# A nanobody against DNA-deoxyinosine glycosylase, swap by swap

Our target is DNA-deoxyinosine glycosylase from Pseudomonadota: MTRLHGLPPIENPEACALVLGSMPGGASLRAARYYAHPQNLFWTFMGDLVGASPVLPYDVRVQHLRDAGIALWDVIGACEREGSLDSAIRGAVANDFATFFATHTKLRAVLFNGATAETTFRRQLPDTIVPADVALVRLPSTSPANRSIPTETKRLAWRDALAAAGVRVRPLPPV

Our starting binder is this 113-residue nanobody: DVQLQASGGGSVQAGGSLRLSCVASQNIDSFETMGWYRQVPGSQRERVALILKPFISYAGSVEGRFTISRDNAKNSIYLQMNNLKPEDSAVYYCRATNKGDYWGQGTQVTVSS

Computed backbone of the complex, before any changes:
Amino acid sequence: MTRLHGLPPIENPEACALVLGSMPGGASLRAARYYAHPQNLFWTFMGDLVGASPVLPYDVRVQHLRDAGIALWDVIGACEREGSLDSAIRGAVANDFATFFATHTKLRAVLFNGATAETTFRRQLPDTIVPADVALVRLPSTSPANRSIPTETKRLAWRDALAAAGVRVRPLPPV
Amino acid sequence: DVQLQASGGGSVQAGGSLRLSCVASQNIDSFETMGWYRQVPGSQRERVALILKPFISYAGSVEGRFTISRDNAKNSIYLQMNNLKPEDSAVYYCRATNKGDYWGQGTQVTVSS
């Protein structure tokens, strides 16, 4: 069992959307970069929706997220884990969301990247930690392990959620 | 000027149901958010259900028992409350936001054991 610490948030005080995973995967922790697995769709979707294309350097992608009003973090700030699976997590300690919400008052929505992120959040934190006017939205996971939902369906759900939160999203190409 | 009129509260025994209504003075499609909140004396108002179109979120304590819905033709939102518990007793408020932030009058819900 190894004690792991999550990544610092990508954030801008003016963010209108907060995207949460449960805990970074092994590739992401080793790289110190969000969604570093090459088959994760997160950066493909952020490229399509806000210009944070996976062909750009990571720092440039991060700046596109900030400029679009997207904050990025995980529910778990520290834990013990063997491997990269969320089911192997033990001794989880959630990140300090009370402070985060107090300093990001423009948030309209928390967007959970997959079911495990949402269930982990609700298990670890009281409902009252989320400001009363912030919606909680579960989105289909960008992980390559989830193949039950077509990629285009996932992309549209992410687009709709970001737009509803106030992010100016790019037009998607016609299907 | 936006007005919201909440109604439908009352007294019911545990396990019972109530349906709250909130009528807006304007087309509800003009709002970015719509929702139901509740307050017990001495506490802050807490979110019960929130629409951020097309998404709906619920407080964990009511999920599976309460359903928020809309009727655009009647400029109304509703809260169907099933399997009520004494801890659901509160004053319930509807709320809507766009550039402004608007609250309805409260309607009392009392659930006896």
């Amino acid at each position: 069992m190894t004690r792991l610490h999550g990544l610092p948030p990508i954030e801008n005080p003016e963010a209108c959307a907060l995207v949460l995973g449960s805990m970074p995967g092994g590739a992401s922790l080793r790289a110190a970069r969000y969604y570093a697995h090459p088959q994760n769709l997160f950066w493909t979707f952020m490229g399509d929706l806000v210009g944070a294309s996976p062909v750009l350097p990571y720092d440039v992608r991060v700046q596109h997220l900030r400029d679009a009003g997207i904050a990025l973090w995980d529910v778990i700030g520290a834990c013990e884990r063997e491997g990269s699976l969320d089911s192997a997590i033990r001794g989880a300690v959630a990140n300090d969301f009370a402070t985060f919400f107090a300093t990001h008052t423009k948030l309209r929505a928390v967007l959970f990247n997959g079911a495990t992120a949402e269930t982990t959040f609700r298990r670890q934190l009281p409902d009252t930690i989320v400001p009363a006017d912030v919606a909680l939205v579960r989105l289909p996971s960008t992980s390559p392990a989830n193949r039950s939902i077509p990629t285009e369906t996932k992309r549209l759900a992410w687009r709709d959620a970001l737009a509803a939160a106030g992010v100016r999203v790019r037009p998607l190409p016609p299907v | 000027d936006v007005q919201l009129q909440a109604s439908g509260g009352g007294s019911v025994q545990a396990g019972g149901s109530l349906r709250l209504s909130c009528v807006a003075s304007q087309n509800i499609d003009s709002f970015e958010t719509m929702g139901w909140y509740r307050q017990v004396p001495g506490s802050q108002r807490e979110r019960v259900a929130l629409i951020l179109k097309p998404f709906i979120s619920y407080a964990g304590s009511v999920e599976g028992r309460f359903t928020i819905s809309r009727d655009n033709a009647k400029n109304s939102i509703y809260l169907q409350m099933n399997n009520l518990k004494p801890e659901d007793s509160a004053v319930y408020y509807c709320r809507a936001t766009n550039k402004g932030d608007y609250w309805g009058q409260g309607t009392q819900v009392t659930v006896s054991s």

The site spans the target's A135–V137 strand, the loop leading into it and a helix carrying D160, A161 and A164. The binder's CDR2 loop lays L50, L52, F55 and S57 across this surface, while framework residues Y37 and R47 hydrogen-bond to the target loop's backbone. Numbering is sequential along each chain and follows no antibody scheme.

Every structure and binding effect here is computed, and none is measured at the bench.

## CDR1 and the helix face

We begin with T33W, and predicted affinity drops sharply. The binder's T33 only grazes target R108, and with tryptophan there, no reliable binding pose emerges. Perhaps the large ring has no room.

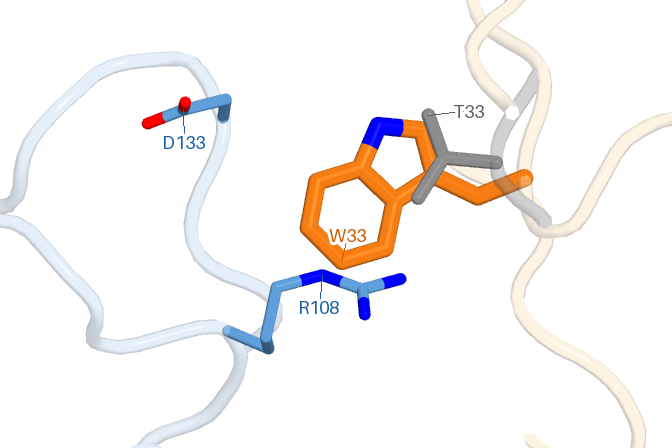
T33W is overlaid on the earlier pose near target R108 and D133, with the old side chain gray, the new one orange and target residues blue. Throughout, dashed lines are the polar contacts of just the one model drawn; some don't hold up in repeat predictions, and the text doesn't count them.

The F55I candidate is predicted to perform on par with the running best, still our starting design. Phenylalanine rests against target V137, D160, A161 and A164, and isoleucine keeps all but D160. Binder L50 also loses target D133. A branched hydrophobic side chain seems to do the ring's job, but without a gain, F55 stays.

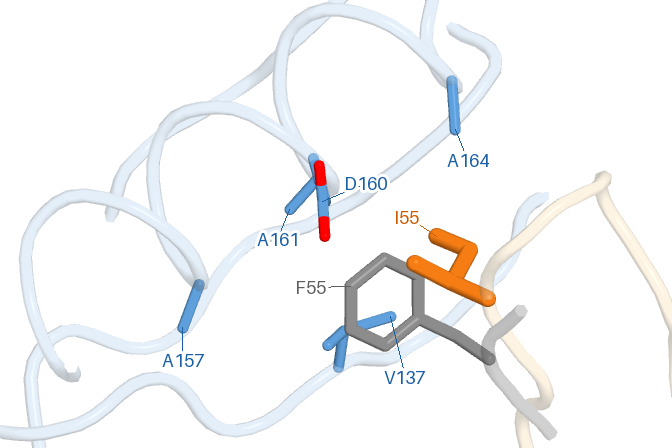
F55I is shown with target V137, D160, A161 and A164.

A candidate combining L52K, K53P and A59Q should bind less tightly than the running best. Binder L52 lies against target A135 and A164, while the other two positions barely reach the target. No dependable pose remains. A charge between alanines could be costly, but so could a proline that constrains the loop.

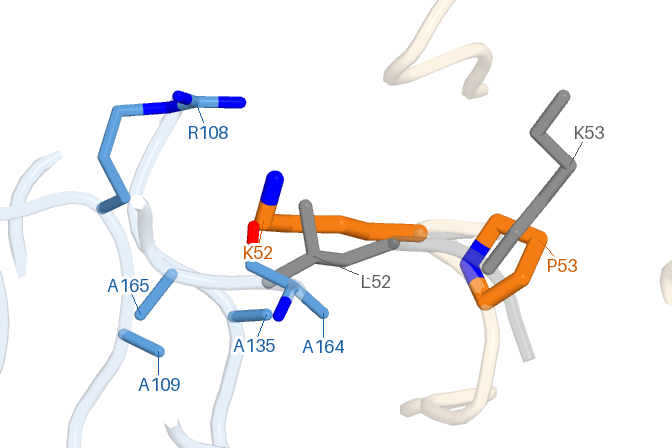
L52K and K53P are overlaid on the earlier pose near target A135 and A164.

Together, E32H, I56T and N98S leave the nanobody a far stronger predicted binder. The salt bridge from binder E32 to target R108 gives way to histidine packing against that arginine. Position 56 still grazes target L136, and position 98 still has no steady partner. Meanwhile, binder R47 trades its hydrogen bond to the target's V134 backbone for bonds to the D127 and V130 backbones, and leans on V130. That broader grip may help, though we cannot credit any single swap. All three enter the running best.

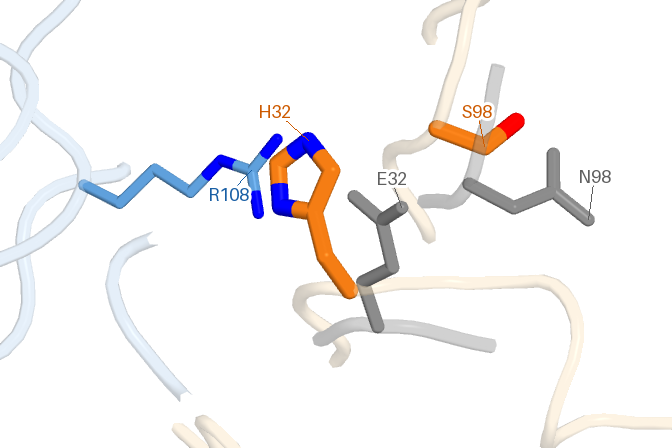
E32H and N98S are shown with target R108.

## CDR2 along the strand and helix

If L52K, S57M and R95Y are made, binding is likely to be far poorer. Binder S57 had been nestling against target A135 and L136 and hydrogen-bonding to the L136 backbone, while R95 only brushed target D133. Now there is no trustworthy pose. Losing the serine hydroxyl is one suspect, and lysine at the hydrophobic position 52 is another.

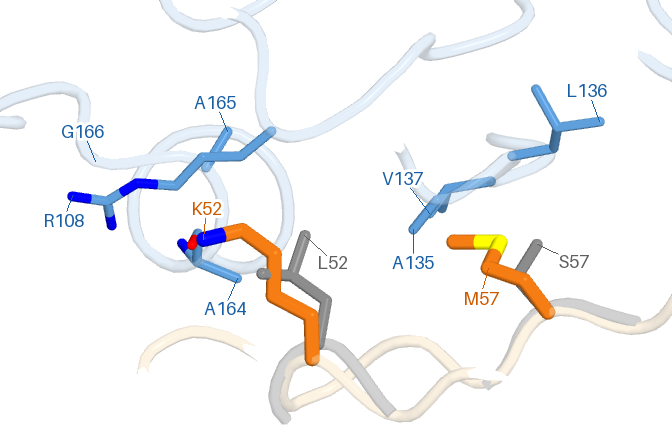
S57M and L52K are overlaid on the earlier pose near target A135, L136 and A164.

With L52Y, F55V and S57D, affinity will probably fall steeply. These swaps alter three side chains that cover the target's strand and helix, and the candidate finds no convincing placement. Aspartate may sit poorly against a largely nonpolar strand, but we cannot separate its effect from the size changes at 52 and 55.

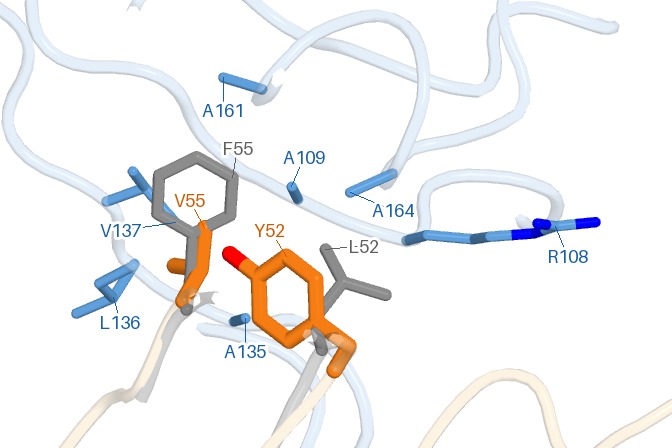
L52Y and F55V are overlaid on the earlier pose near target A135, V137 and A164.

The D29N, K53A and P54Q candidate is predicted to outperform the running best. Proline 54 had no steady partner, whereas glutamine, whose amide can donate hydrogen bonds, makes one to target D160. Binder R47 adds a bond to the target's A132 backbone. Position 53 still skims target A164, and position 29 still makes no lasting contact. The new bonds are a plausible explanation, though no swap is isolated, and we carry all three forward.

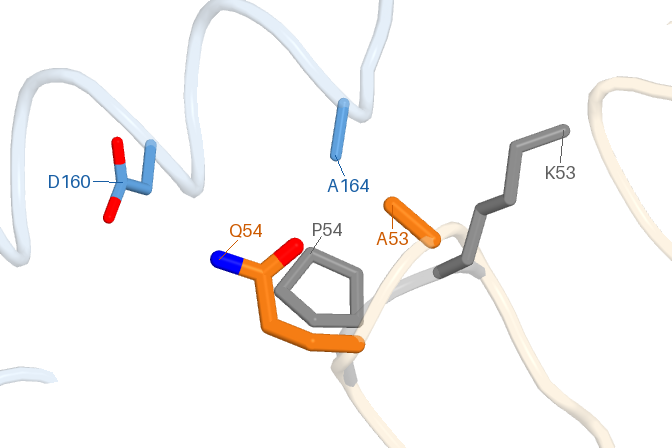
K53A and P54Q are shown with target D160 and A164.

The candidate with L50F, A53V and S57V should bind far less tightly than the running best. Binder L50 had fitted against target D133, V134 and A135, and now the pose is uncertain. Every swap adds bulk, and valine also removes the hydroxyl at 57, so crowding or a lost hydrogen bond could be responsible.

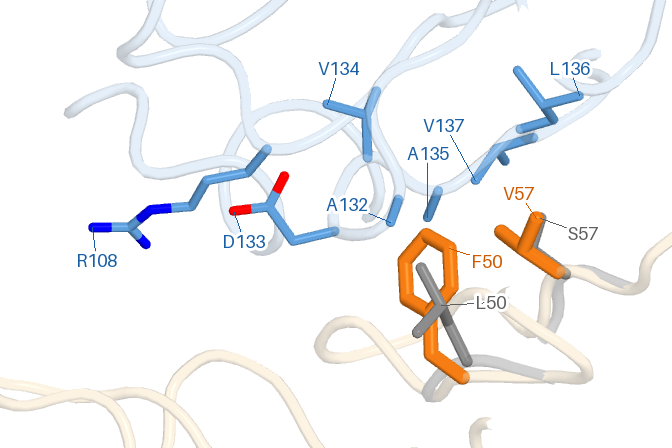
L50F and S57V are overlaid on the earlier pose along target D133 through L136.

L52F, A53G and T56I leave us with a much weaker predicted binder. Phenylalanine 52 keeps leucine's partners, target A135 and A164, and adds A109, V137 and A165. But its neighbours give ground: binder L50 loses target D133, S57 loses target A135, and F55 exchanges target A164 for L139. Position 56 also loses its faint touch on target L136. The ring may displace its neighbours, or glycine may loosen the loop. Either way, more contact at one position need not improve the whole interface.

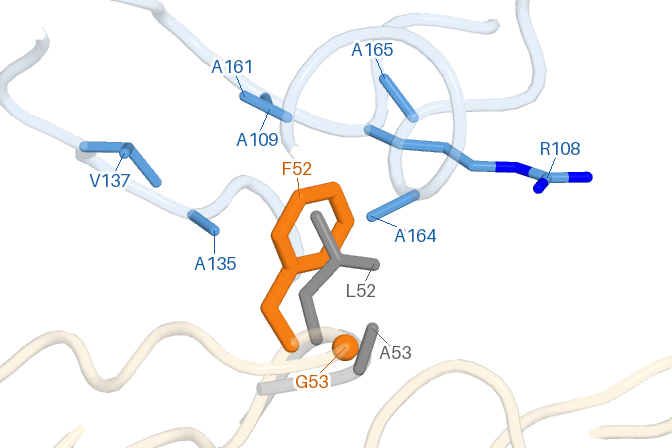
L52F and A53G are shown with target A109, A135, V137, A164 and A165.

If L50F is made alone, binding is likely to be far poorer. Leucine's fit against target D133 through A135 gives way to no credible pose. Here we can blame a single swap, and since both side chains are hydrophobic, size or shape is the probable cause.

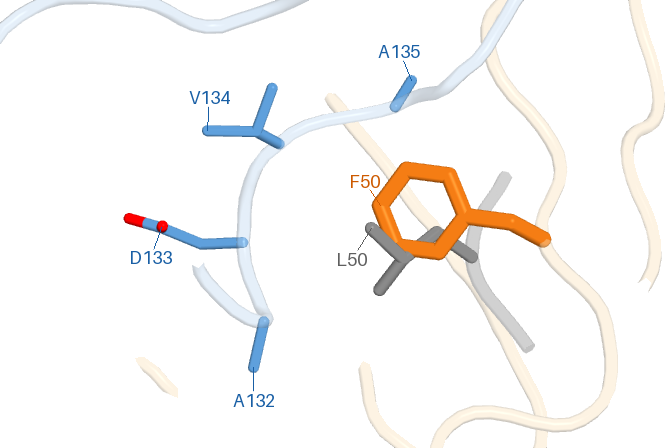
L50F is shown with target A132 through A135.

With L52Y, F55L and S57R, affinity will probably decrease a great deal. The original trio covers the target's A135–V137 strand and adjacent helix, while the new one cannot be placed reliably. Leucine is a fairly conservative replacement, so the bulkier tyrosine and arginine are the likelier culprits, though that is an inference.

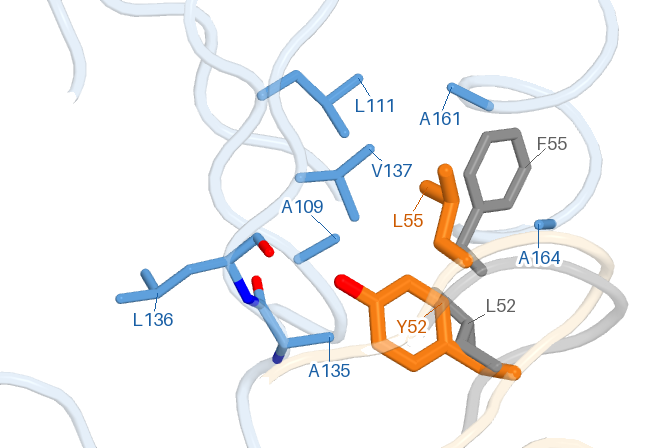
L52Y and F55L are overlaid on the earlier pose near target A135, V137 and A164.

The S57P candidate is predicted to fare far worse than the running best. Serine hydrogen-bonds to the target's L136 backbone, but proline has neither a hydroxyl nor a backbone NH to donate, and it restricts the chain's shape. Either effect could explain why no clear pose survives.

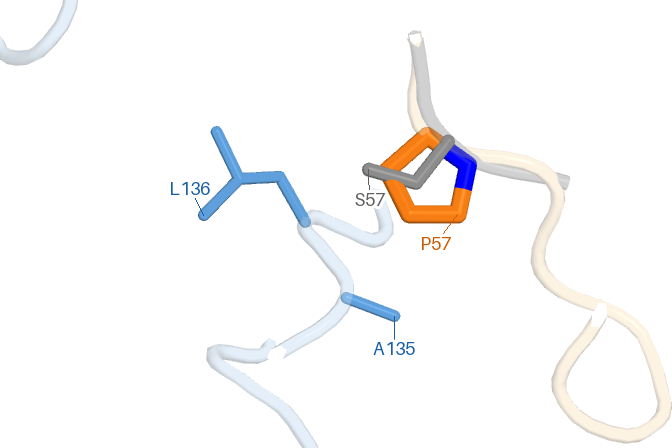
S57P is overlaid on the earlier pose beside target A135 and L136.

## CDR3 and the target loop

The candidate with L50Q, T56R and R95Y should bind less tightly than the running best. Glutamine 50 keeps target A135 and bonds to the L136 backbone, but gives up D133 and V134. Tyrosine 95 lies against target A132 and D133 and bonds to the D133 backbone, while arginine 56 finds no steady partner. Binder R47 gains a salt bridge to target D127 but releases A132, and binder F55 loses target A164. The new polar contacts apparently do not repay the lost packing.

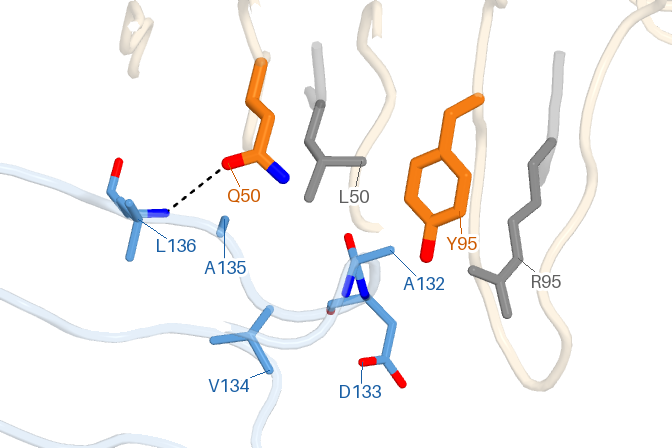
L50Q and R95Y are shown with target A132 through L136.

R95A leaves the nanobody a far weaker predicted binder. Arginine only brushed target D133, alanine makes no lasting contact, and binder R47 loses its bond to the target's A132 backbone. These small changes do not explain so large a drop. Arginine may attract the aspartate from a distance, or support the binder's own structure.

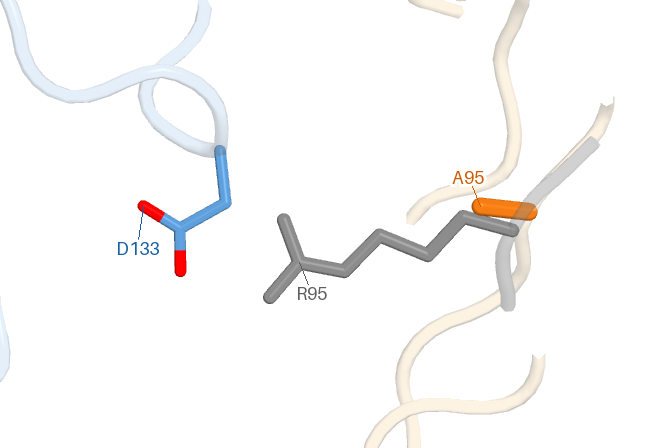
R95A is shown with target D133.

If L50W, A59N and R95V are made, binding is likely to be much poorer. Binder A59 had only skimmed target D127, so suspicion falls on the other swaps: a large ring replaces the leucine against target D133 through A135, and the positive charge near D133 disappears. With no reliable pose, we cannot apportion the damage.

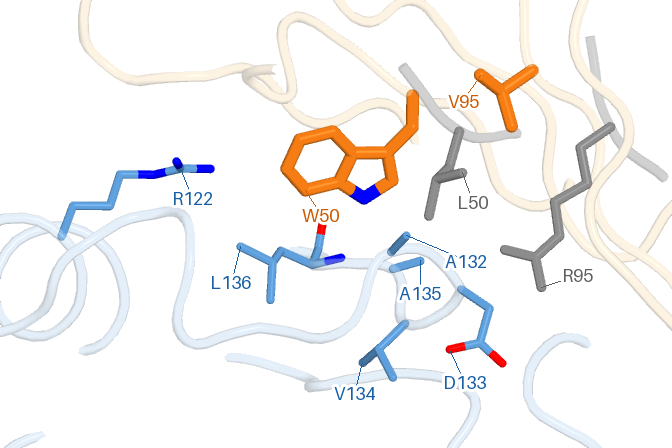
L50W and R95V are overlaid on the earlier pose near target A132 through L136.

With D101G, affinity will probably increase. Neither aspartate nor glycine at this binder position holds a steady contact with the target. Yet binder R95 now forms a salt bridge with target D133, even as binder R47 lets go of target A132. Removing a competing negative charge may free R95, or glycine may let CDR3 adjust. The swap joins the running best.

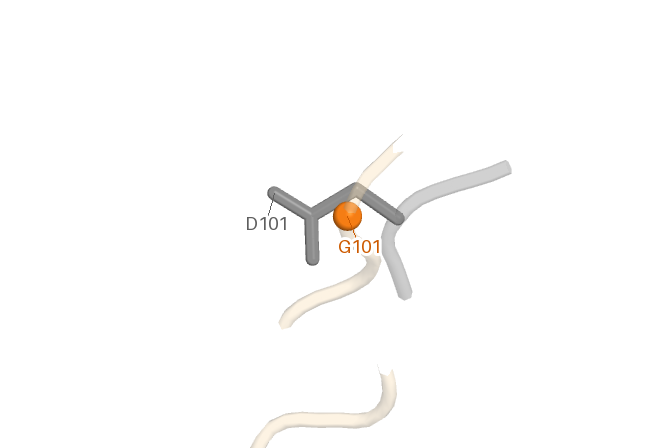
D101G is shown, with no target residue close enough to draw.

## The whole interface

The overall best carries D29N, E32H, K53A, P54Q, I56T, N98S and D101G. It has a confidently modelled interface and is predicted to bind far better than our starting design.

Here is its sequence: DVQLQASGGGSVQAGGSLRLSCVASQNINSFHTMGWYRQVPGSQRERVALILAQFTSYAGSVEGRFTISRDNAKNSIYLQMNNLKPEDSAVYYCRATSKGGYWGQGTQVTVSS

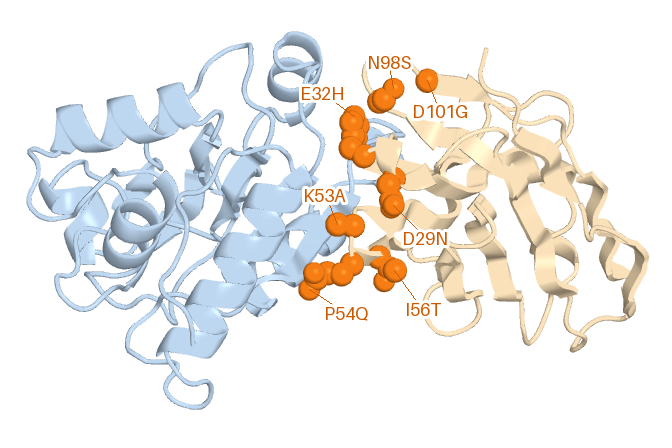
The whole complex shows the target in pale blue, the binder in pale orange and the side chains changed from the start as orange spheres.

So what does this target want? Over its strand and helix, the predictions favor closely fitting hydrophobic side chains: leucines at binder positions 50 and 52, and phenylalanine at 55, where isoleucine does about as well. They favor a small hydrogen-bonding serine at 57, beside the target's L136 backbone.

Around the target's loop, they favor binder Y37 and R47 for hydrogen bonds to the backbone, and R95 facing target D133, helped by glycine in place of aspartate at 101. Binder H32 against target R108 and binder A53 against target A164 belong to the best design too, though neither is tested alone. The bond from binder Q54 to target D160 does not persist as a steady contact there.

The predictions argue against aromatic rings at binder position 50, proline at 57, tryptophan at 33 and removing the arginine at 95. More tentatively, since those swaps come only in groups, they also disfavor lysine or a ring at 52 and larger or charged side chains at 57.